A nanobody on a bacterial toxin: questions about its predicted interface

Which surface of the target does the binder cover? The target is a toxin from the Rhizobium/Agrobacterium group, and the covered patch is mostly helical: Arg37, Phe40, Ile41, Arg42, Glu44, Phe45 and Glu48. Beside it lie strand residues Tyr6, Phe66, Ser67 and Glu68, and loop residues Met1 to Lys4, Phe49, Tyr51 and Ser52. The patch is thus greasy and aromatic in places, with charges of both signs around it.

Target sequence: MSGKSYRVTEIARLDVEDIGRYTNKTWGKRQRNDYLRALFIRFEFLAEFPYSGQKHDHIREGLFGFSEGAHVIFYRINAGGIDILRVLHQRMSLVTAPIK

What sits on that patch at the start? The binder is a nanobody, numbered here sequentially along its chain. Its Ile33, Ala50, Tyr59 and Phe112 pack on the target's Phe45, its Leu99 packs on Ile41, and its Glu52 forms a salt bridge with Arg42. Tyr105, in the long CDR3 loop, reaches Ile41 and Glu44.

Starting binder sequence: QVQLVESGGGSVQAGGSLRLSCAASGYIGGVYIYGWFRQAPGKEREGVAALEPSKDKTYYADSVKGRFTVSLDNAKNTVYLQMNSLKPEDTALYYCAALEPSGGYSRGSSPFSYWGQGTQVTVSA

Structure prediction before any mutation:
Amino acid sequence: MSGKSYRVTEIARLDVEDIGRYTNKTWGKRQRNDYLRALFIRFEFLAEFPYSGQKHDHIREGLFGFSEGAHVIFYRINAGGIDILRVLHQRMSLVTAPIK
Amino acid sequence: QVQLVESGGGSVQAGGSLRLSCAASGYIGGVYIYGWFRQAPGKEREGVAALEPSKDKTYYADSVKGRFTVSLDNAKNTVYLQMNSLKPEDTALYYCAALEPSGGYSRGSSPFSYWGQGTQVTVSA
Repeated sequence: MSGKSYRVTEIARLDVEDIGRYTNKTWGKRQRNDYLRALFIRFEFLAEFPYSGQKHDHIREGLFGFSEGAHVIFYRINAGGIDILRVLHQRMSLVTAPIK
Repeated sequence: QVQLVESGGGSVQAGGSLRLSCAASGYIGGVYIYGWFRQAPGKEREGVAALEPSKDKTYYADSVKGRFTVSLDNAKNTVYLQMNSLKPEDTALYYCAALEPSGGYSRGSSPFSYWGQGTQVTVSA
């Protein structure tokens, strides 16, 4: 059944690629695959339930964040679903890893 | 495979309440998330509420937050949607859905693999 969708910014794509490399080196291929699968399923979920995240208007107007594993998915809502803006480790400073 | 059957829809005046039920059967142990969706005529389907049983987490559309409550009765394998303070804008066909990721998820498709037939909710002014 057709529904809402997500788009991934170039920077967020690189974030996901970095996560994949780190988890593969640290935990191996199976764990990396499971983690990335969970992450992509969560992107699809957020496209359908975009208000599930926490509002971060103090950082950027319209910004939402949703924790998945050790990372926070930062996204913005649009008419067709969401834009995935960044996927950052939960300990990263948003000042040093800005969201556009 | 999971079967979902909704019930509890009907007509109600604005400000009223309804409780929708979604009876789940089959192999339900693999369900990650139960979701309620709705679709009004001429509009796109939208997610209304979701429940993630293993994490005891619930999620809501902004338009229903504080008015709707999703819950699960494990003994009956039934998901409920309690709808309070109903508005005419809540008029729609309501669907129950289940996300079970081992069922062949692919990127770009809904991860909710199982859907009920829907139950109509009509709220008059």

How far can the answers be trusted? When this text speaks of an effect on binding, it means a computer's prediction; structures and outcomes alike are calculated, not measured. Each variant is compared with the reference, the best design so far.

1. What do I33L in CDR1 and K55H in CDR2 do together? The variant is expected to hurt, so the reference stays. Leu33 packs on the target's Phe45 just as Ile33 does. Lys55 sits near the target's Arg42, a like charge, while His55 makes no steady contact. Easing that repulsion would seem favorable, so the contacts don't explain the result, and the two swaps can't be separated.

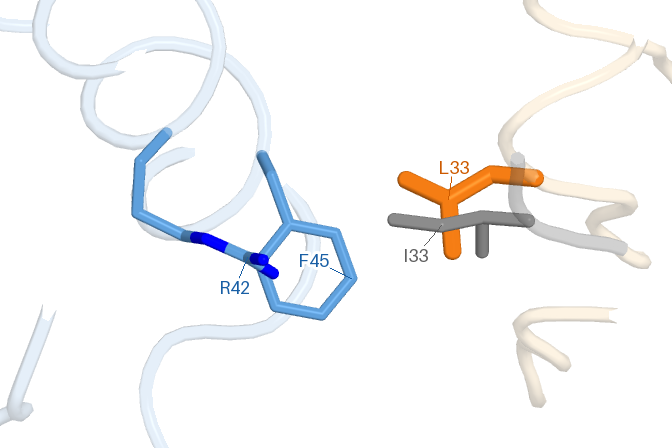
Close-up of I33L beside the target's Arg42 and Phe45, with the old side chain in gray, the new one in orange and the target's residues in blue. Here and below, any dashes link polar atoms that lie close in one sampled model; the text goes by what most predictions agree on, which may be fewer bonds.

2. What does K57Q do, near the end of CDR2? It is expected to help, and the variant becomes the new reference. Neither Lys57 nor Gln57 makes a steady contact with the target. The swap removes a positive charge, but nothing at the interface shows why that should matter.

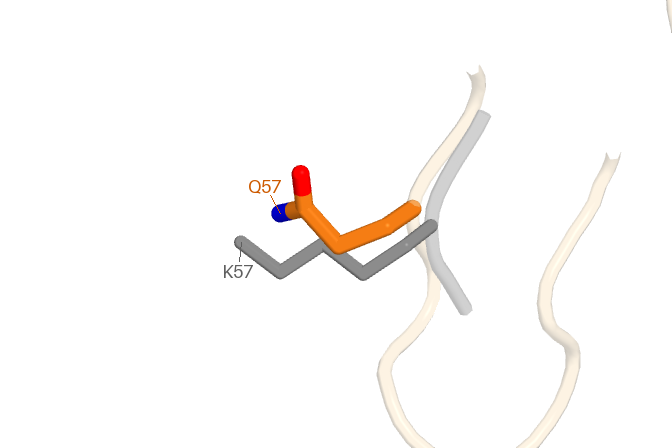
Close-up of K57Q, where no target residue is close enough to be drawn.

3. What does Y105W do in CDR3? It ranks far lower, and the reference stays. The side chain of Tyr105 hydrogen-bonds to the backbone of the target's Phe40 and packs on Phe40, Ile41 and Glu44. Trp105 packs instead on Val8, Arg13, Val16, Phe40 and Phe43. Around it, Gly108 loses its backbone hydrogen bond to Glu44, and Phe112 trades Phe45 for Glu48. The larger ring probably finds room here only at its neighbors' expense.

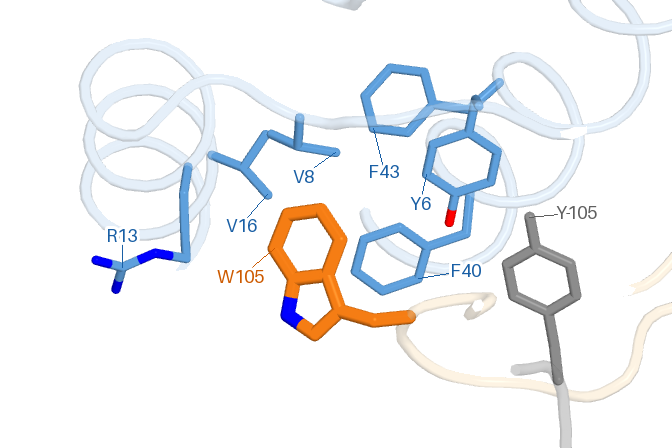
Close-up of Y105W with the target's Tyr6, Val8, Arg13, Val16, Phe40 and Phe43, the old binder laid onto the new pose.

4. What do Y59F in CDR2 and G103L in CDR3 do as a pair? The variant ranks lower and is not carried forward. Phe59 keeps all the packing of Tyr59, on the target's Phe45, Ser52 and Phe66, but lacks its hydroxyl. Gly103 has no steady contact, and Leu103 only grazes Arg37. Elsewhere, the side chain of the binder's Arg45 gains a hydrogen bond to the backbone of Ser2. The contacts give no clear reason for the drop, nor do they say which swap is to blame.

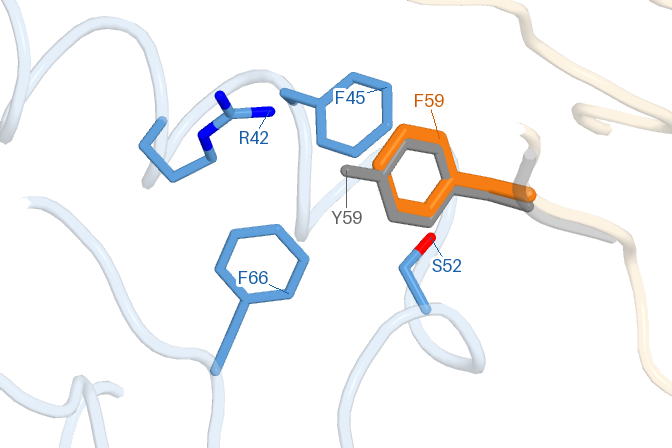
Close-up of Y59F with the target's Arg42, Phe45, Ser52 and Phe66.

5. What do A50Y in CDR2 and Y105V in CDR3 do together? The variant is expected to hurt badly, and the reference stays. Ala50 is a small residue packed on the target's Phe45 and Phe49, while Tyr105 holds Phe40, Ile41 and Glu44. In the variant, neither new side chain can be placed reliably. A tyrosine is much bulkier than an alanine and may simply not fit at position 50, though this pair alone can't show that.

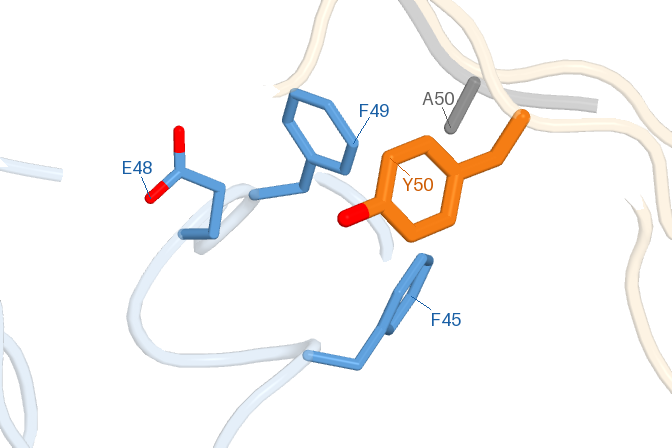
Close-up of A50Y with the target's Phe45, Glu48 and Phe49.

6. What do E52W in CDR2 and G108R in CDR3 do together? The variant ranks lower, and the reference is unchanged. Glu52 has a salt bridge with the target's Arg42; Trp52 packs on Ala38, Ile41 and Arg42 instead. Gly108 gives up its backbone hydrogen bond to Glu44, and Arg108 makes only slight contact with Ser5. The whole binder shifts: Tyr32 and Ile33 gain Ile41, while Leu99 loses it and Asp62 loses Tyr51. Tryptophan has no charge to offer Arg42, which may be part of the cost.

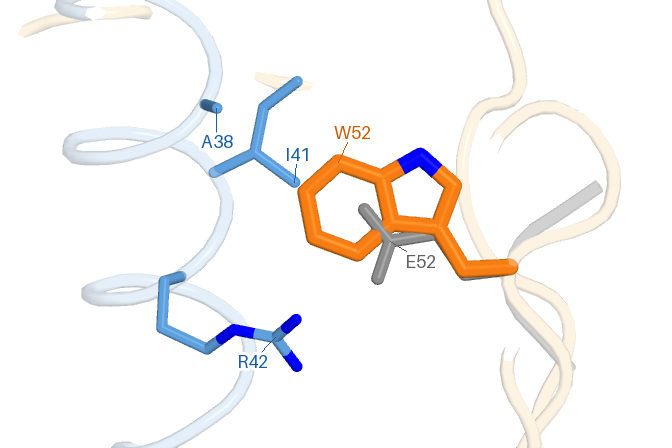
Close-up of E52W with the target's Ala38, Ile41 and Arg42, the old binder laid onto the new pose.

7. What does Y105V do on its own? It is expected to hurt, and the reference stays. Val105 makes no steady contact, so the packing on the target's Phe40, Ile41 and Glu44 goes, as does the hydrogen bond to the backbone of Phe40. Gly108 also loses its backbone hydrogen bond to Glu44, and Phe112 its packing on Phe45. Valine is probably too small, and lacks the polar group, to do tyrosine's work. The drop is smaller than when A50Y came along with it, which hints that A50Y does harm too.

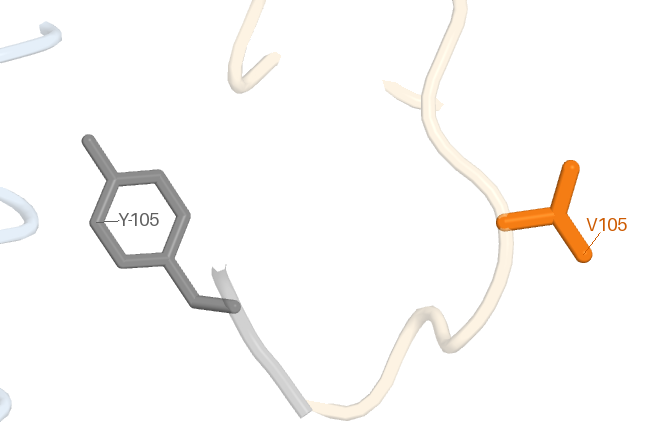
Close-up of Y105V, the old binder laid onto the new pose, where no target residue is close enough to be drawn.

8. What does P111S do, late in CDR3? It ranks far lower, and the reference stays. Pro111 packs on the target's Glu44. Ser111 still does, and adds hydrogen bonds to Glu44 from both its backbone and its side chain. Meanwhile Ala50 loses Phe45, and Tyr105 loses Ile41 and Glu44. The new polar bonds seem not to repay the packing lost nearby.

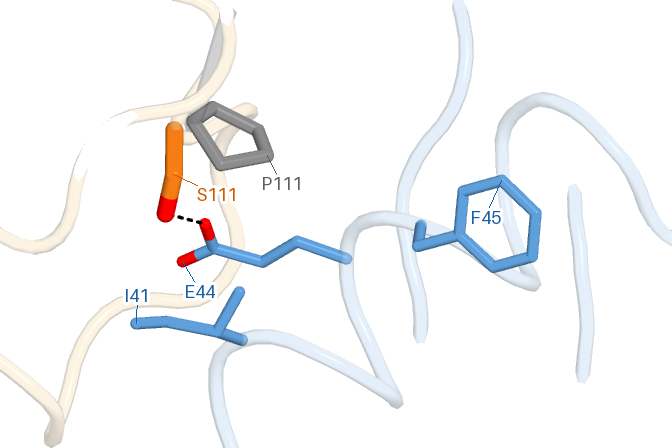
Close-up of P111S with the target's Ile41, Glu44 and Phe45.

9. What do E52Q and Y59F, both in CDR2, do together? The variant is expected to hurt badly and is set aside. Gln52 replaces the salt bridge to the target's Arg42 with a hydrogen bond, and Tyr32 adds another to the same arginine. Phe59 again keeps the packing of Tyr59 on Phe45, Ser52 and Phe66. Losing the negative charge opposite Arg42 is a likely cause, but the pair can't prove it.

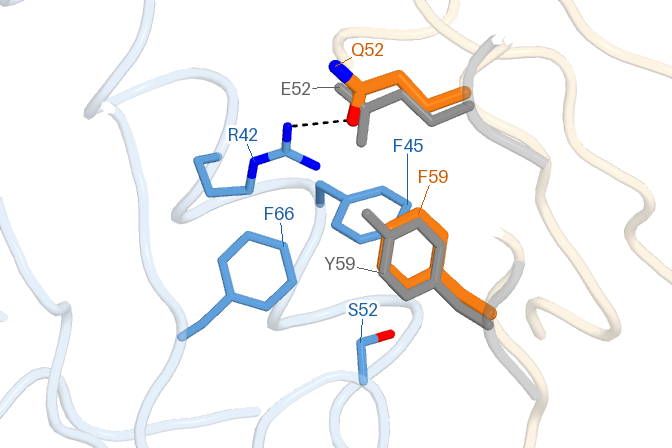
Close-up of Y59F and E52Q with the target's Arg42, Phe45, Ser52 and Phe66.

10. What do R107L and G108D, neighbors in CDR3, do together? The variant ranks far lower, and the reference stays. Arg107 and Leu107 both pack on the target's Phe40. Gly108 loses its backbone hydrogen bond to Glu44, and Asp108 has no steady contact. Tyr32 and Pro101 gain Ile41, and Tyr32 also hydrogen-bonds to Arg42, but Pro111 loses Glu44 and Phe112 loses Phe45. Asp108 may be repelled by Glu44, which is also negative.

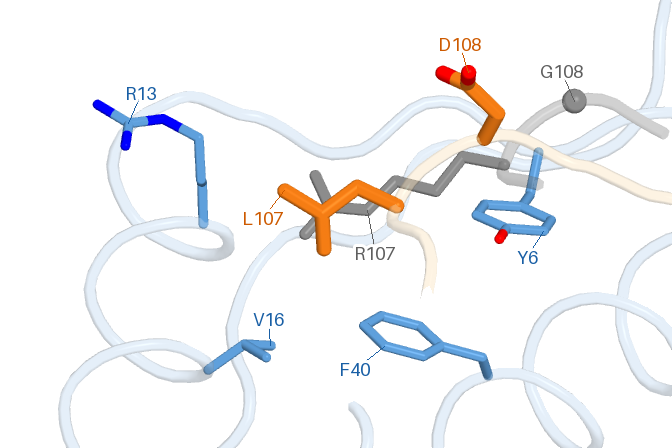
Close-up of R107L and G108D with the target's Tyr6, Arg13, Val16 and Phe40, the old binder laid onto the new pose.

11. What does Y32L do in CDR1? It is expected to help, and this variant becomes the new reference, keeping K57Q. Neither Tyr32 nor Leu32 makes a steady contact with the target. The one recorded change is a loss, Tyr105 no longer packing on Phe40, so the contacts leave the gain unexplained.

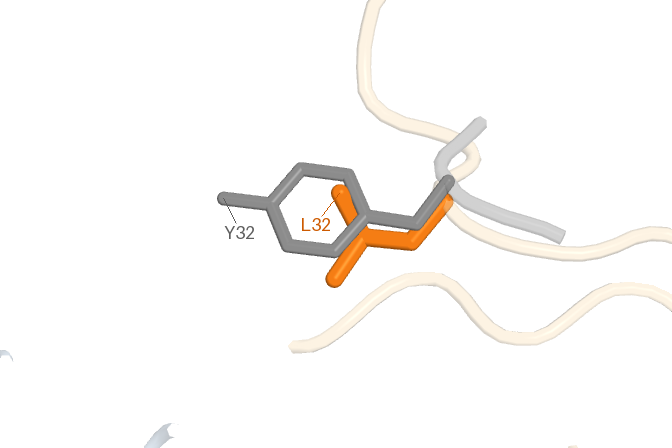
Close-up of Y32L, where no target residue is close enough to be drawn.

12. What does E52Q do by itself? It ranks far lower, and the reference stays. As before, the salt bridge to the target's Arg42 becomes a hydrogen bond. Lys55 also loses a salt bridge with Glu68. Glutamine is close to glutamate in size but neutral, so the missing charge is the likeliest reason.

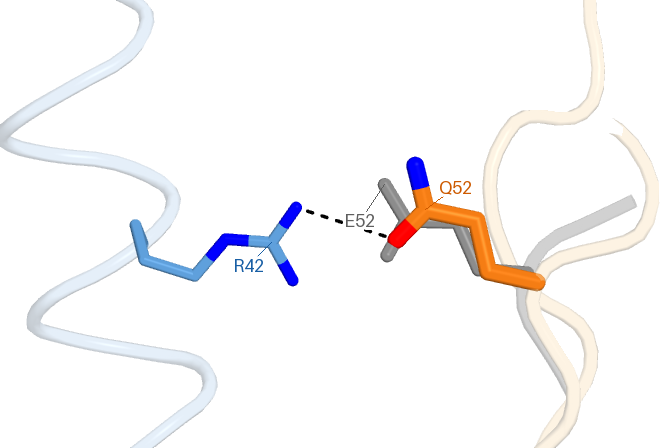
Close-up of E52Q with the target's Arg42.

13. What does L99S do, early in CDR3? It is expected to hurt badly and isn't kept. Leu99 packs on the target's Ile41, whereas Ser99 makes no steady contact. Lys55 loses its salt bridge with Glu68 and Pro101 its backbone hydrogen bond to Arg37, though Tyr105 regains Phe40. A small polar side chain is probably a poor partner for a greasy isoleucine.

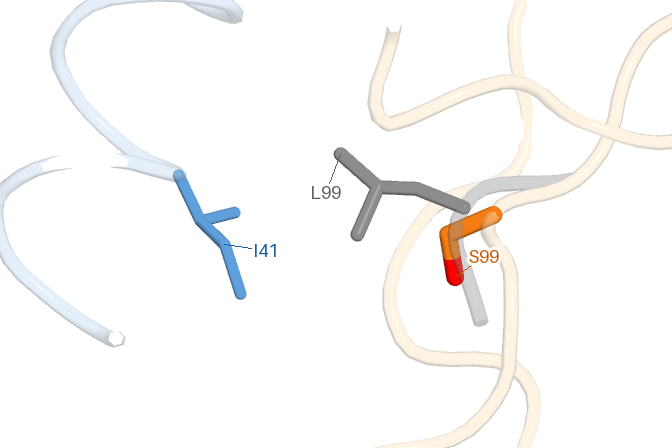
Close-up of L99S with the target's Ile41.

14. What does S110F do in CDR3? It ranks about level, so the reference stays. Ser110 makes only slight contact with the target's Glu44, while Phe110 packs on Glu48. Against that, Pro101 loses its backbone hydrogen bond to Arg37, and Tyr105 its packing on Glu44. The gain and the losses may roughly cancel.

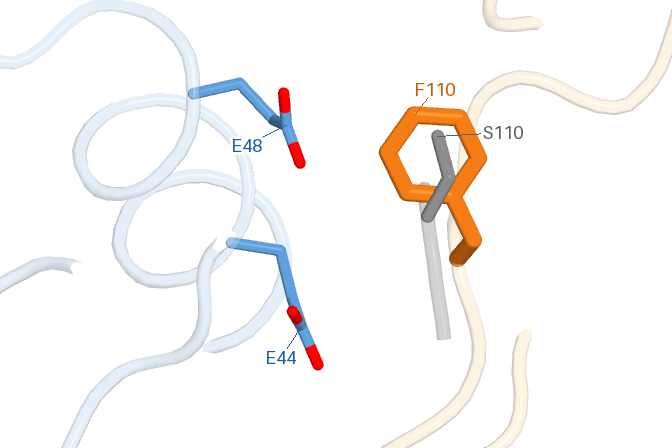
Close-up of S110F with the target's Glu44 and Glu48.

15. What do G104S and Y105W, side by side in CDR3, do together? The variant ranks higher and becomes the new reference, on top of K57Q and Y32L. Tyr105 was packing on the target's Glu44 alone; Trp105 now packs on Arg37, Phe40, Ile41 and Glu44, and Pro111 gains Ile41. The broad aromatic ring probably helps by covering more of the patch. Y105W fared badly earlier, but that reference still had Tyr32 as well as Gly104, so the rescue can't be credited to G104S. Ser104 itself has no steady contact.

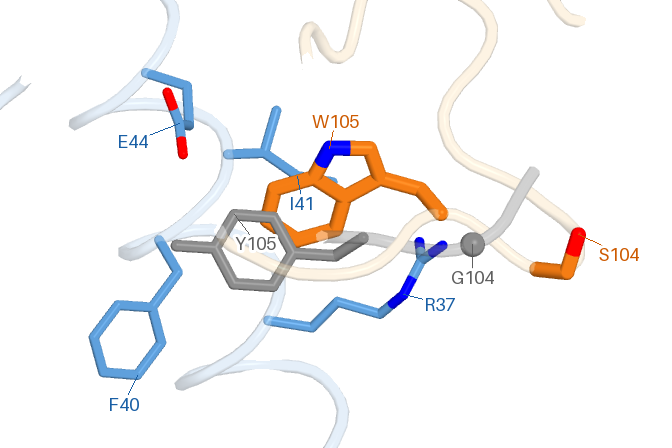
Close-up of Y105W and G104S with the target's Arg37, Phe40, Ile41 and Glu44, the old binder laid onto the new pose.

16. What do Y59I in CDR2 and G103R in CDR3 do together? The variant is expected to hurt badly, and the reference stays. Ile59 keeps the target's Phe45 and Ser52 and gains Phe49, but loses Phe66. Gly103 gives up a backbone hydrogen bond to Arg37, which Arg103 merely brushes. The side chain of Gln57 gains a hydrogen bond to the backbone of Ser52. Two positive charges meeting at Arg37 may be part of the trouble, but the swaps aren't separated.

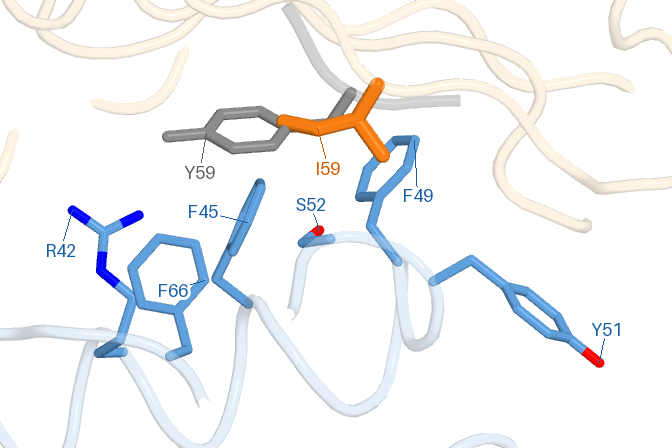
Close-up of Y59I with the target's Arg42, Phe45, Phe49, Tyr51, Ser52 and Phe66.

17. What does P111K do? It ranks far lower, and the reference stays. Pro111 packs on the target's Ile41 and Glu44; Lys111 keeps only Glu44. There are gains: Leu32 reaches Ile41, the binder's Glu44 forms a salt bridge with Lys4, and the side chain of Arg45 hydrogen-bonds to the backbone of Ser2. But Trp105 loses Ile41, and Gly103 and Gly108 lose their backbone hydrogen bonds to Arg37 and Glu44. A charged side chain is probably a poor match for Ile41.

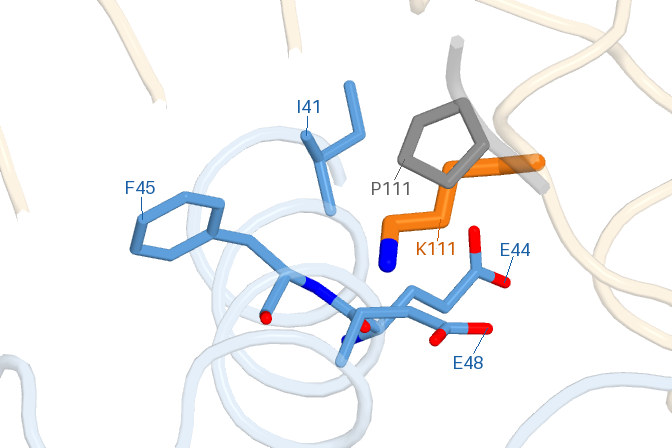
Close-up of P111K with the target's Ile41, Glu44, Phe45 and Glu48.

Which design is best overall? It is the reference left standing, with K57Q, Y32L, G104S and Y105W, and it is predicted to rank far higher than the start. Whether it really binds is unknown.

Final binder sequence: QVQLVESGGGSVQAGGSLRLSCAASGYIGGVLIYGWFRQAPGKEREGVAALEPSKDQTYYADSVKGRFTVSLDNAKNTVYLQMNSLKPEDTALYYCAALEPSGSWSRGSSPFSYWGQGTQVTVSA

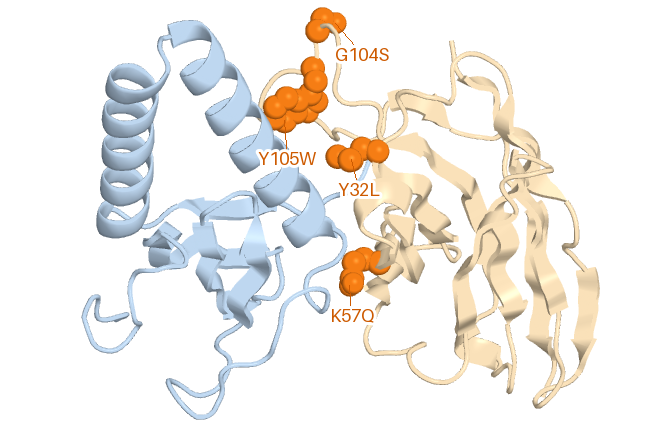
The whole final complex, with the target in pale blue, the binder in pale orange and the side chains that differ from the start as orange spheres.

What, then, does this target want from a binder? The predictions favor a negative charge at position 52, facing the target's Arg42: neutral glutamine is expected to hurt even alone, and tryptophan does no better in a pair. They favor a greasy side chain at 99 against Ile41, where serine falls far short. Position 105 wants a large aromatic. Valine is too little there, while tryptophan depends on its surroundings, failing in one background and succeeding in another alongside G104S. Proline suits position 111, since both serine and lysine rank far lower.

Other lessons are less certain, because the swaps came in pairs. Tyrosine looks worth keeping at 59, alanine at 50, and glycine at 103 and 108, where the backbone can hydrogen-bond to Arg37 and Glu44. What seems best avoided is bulk at 50, added charge at 103 or 108, and any trade of packing around Ile41 and Phe45 for a few new polar bonds. Finally, K57Q and Y32L are expected to help without touching the target, a reminder that a contact list doesn't explain everything.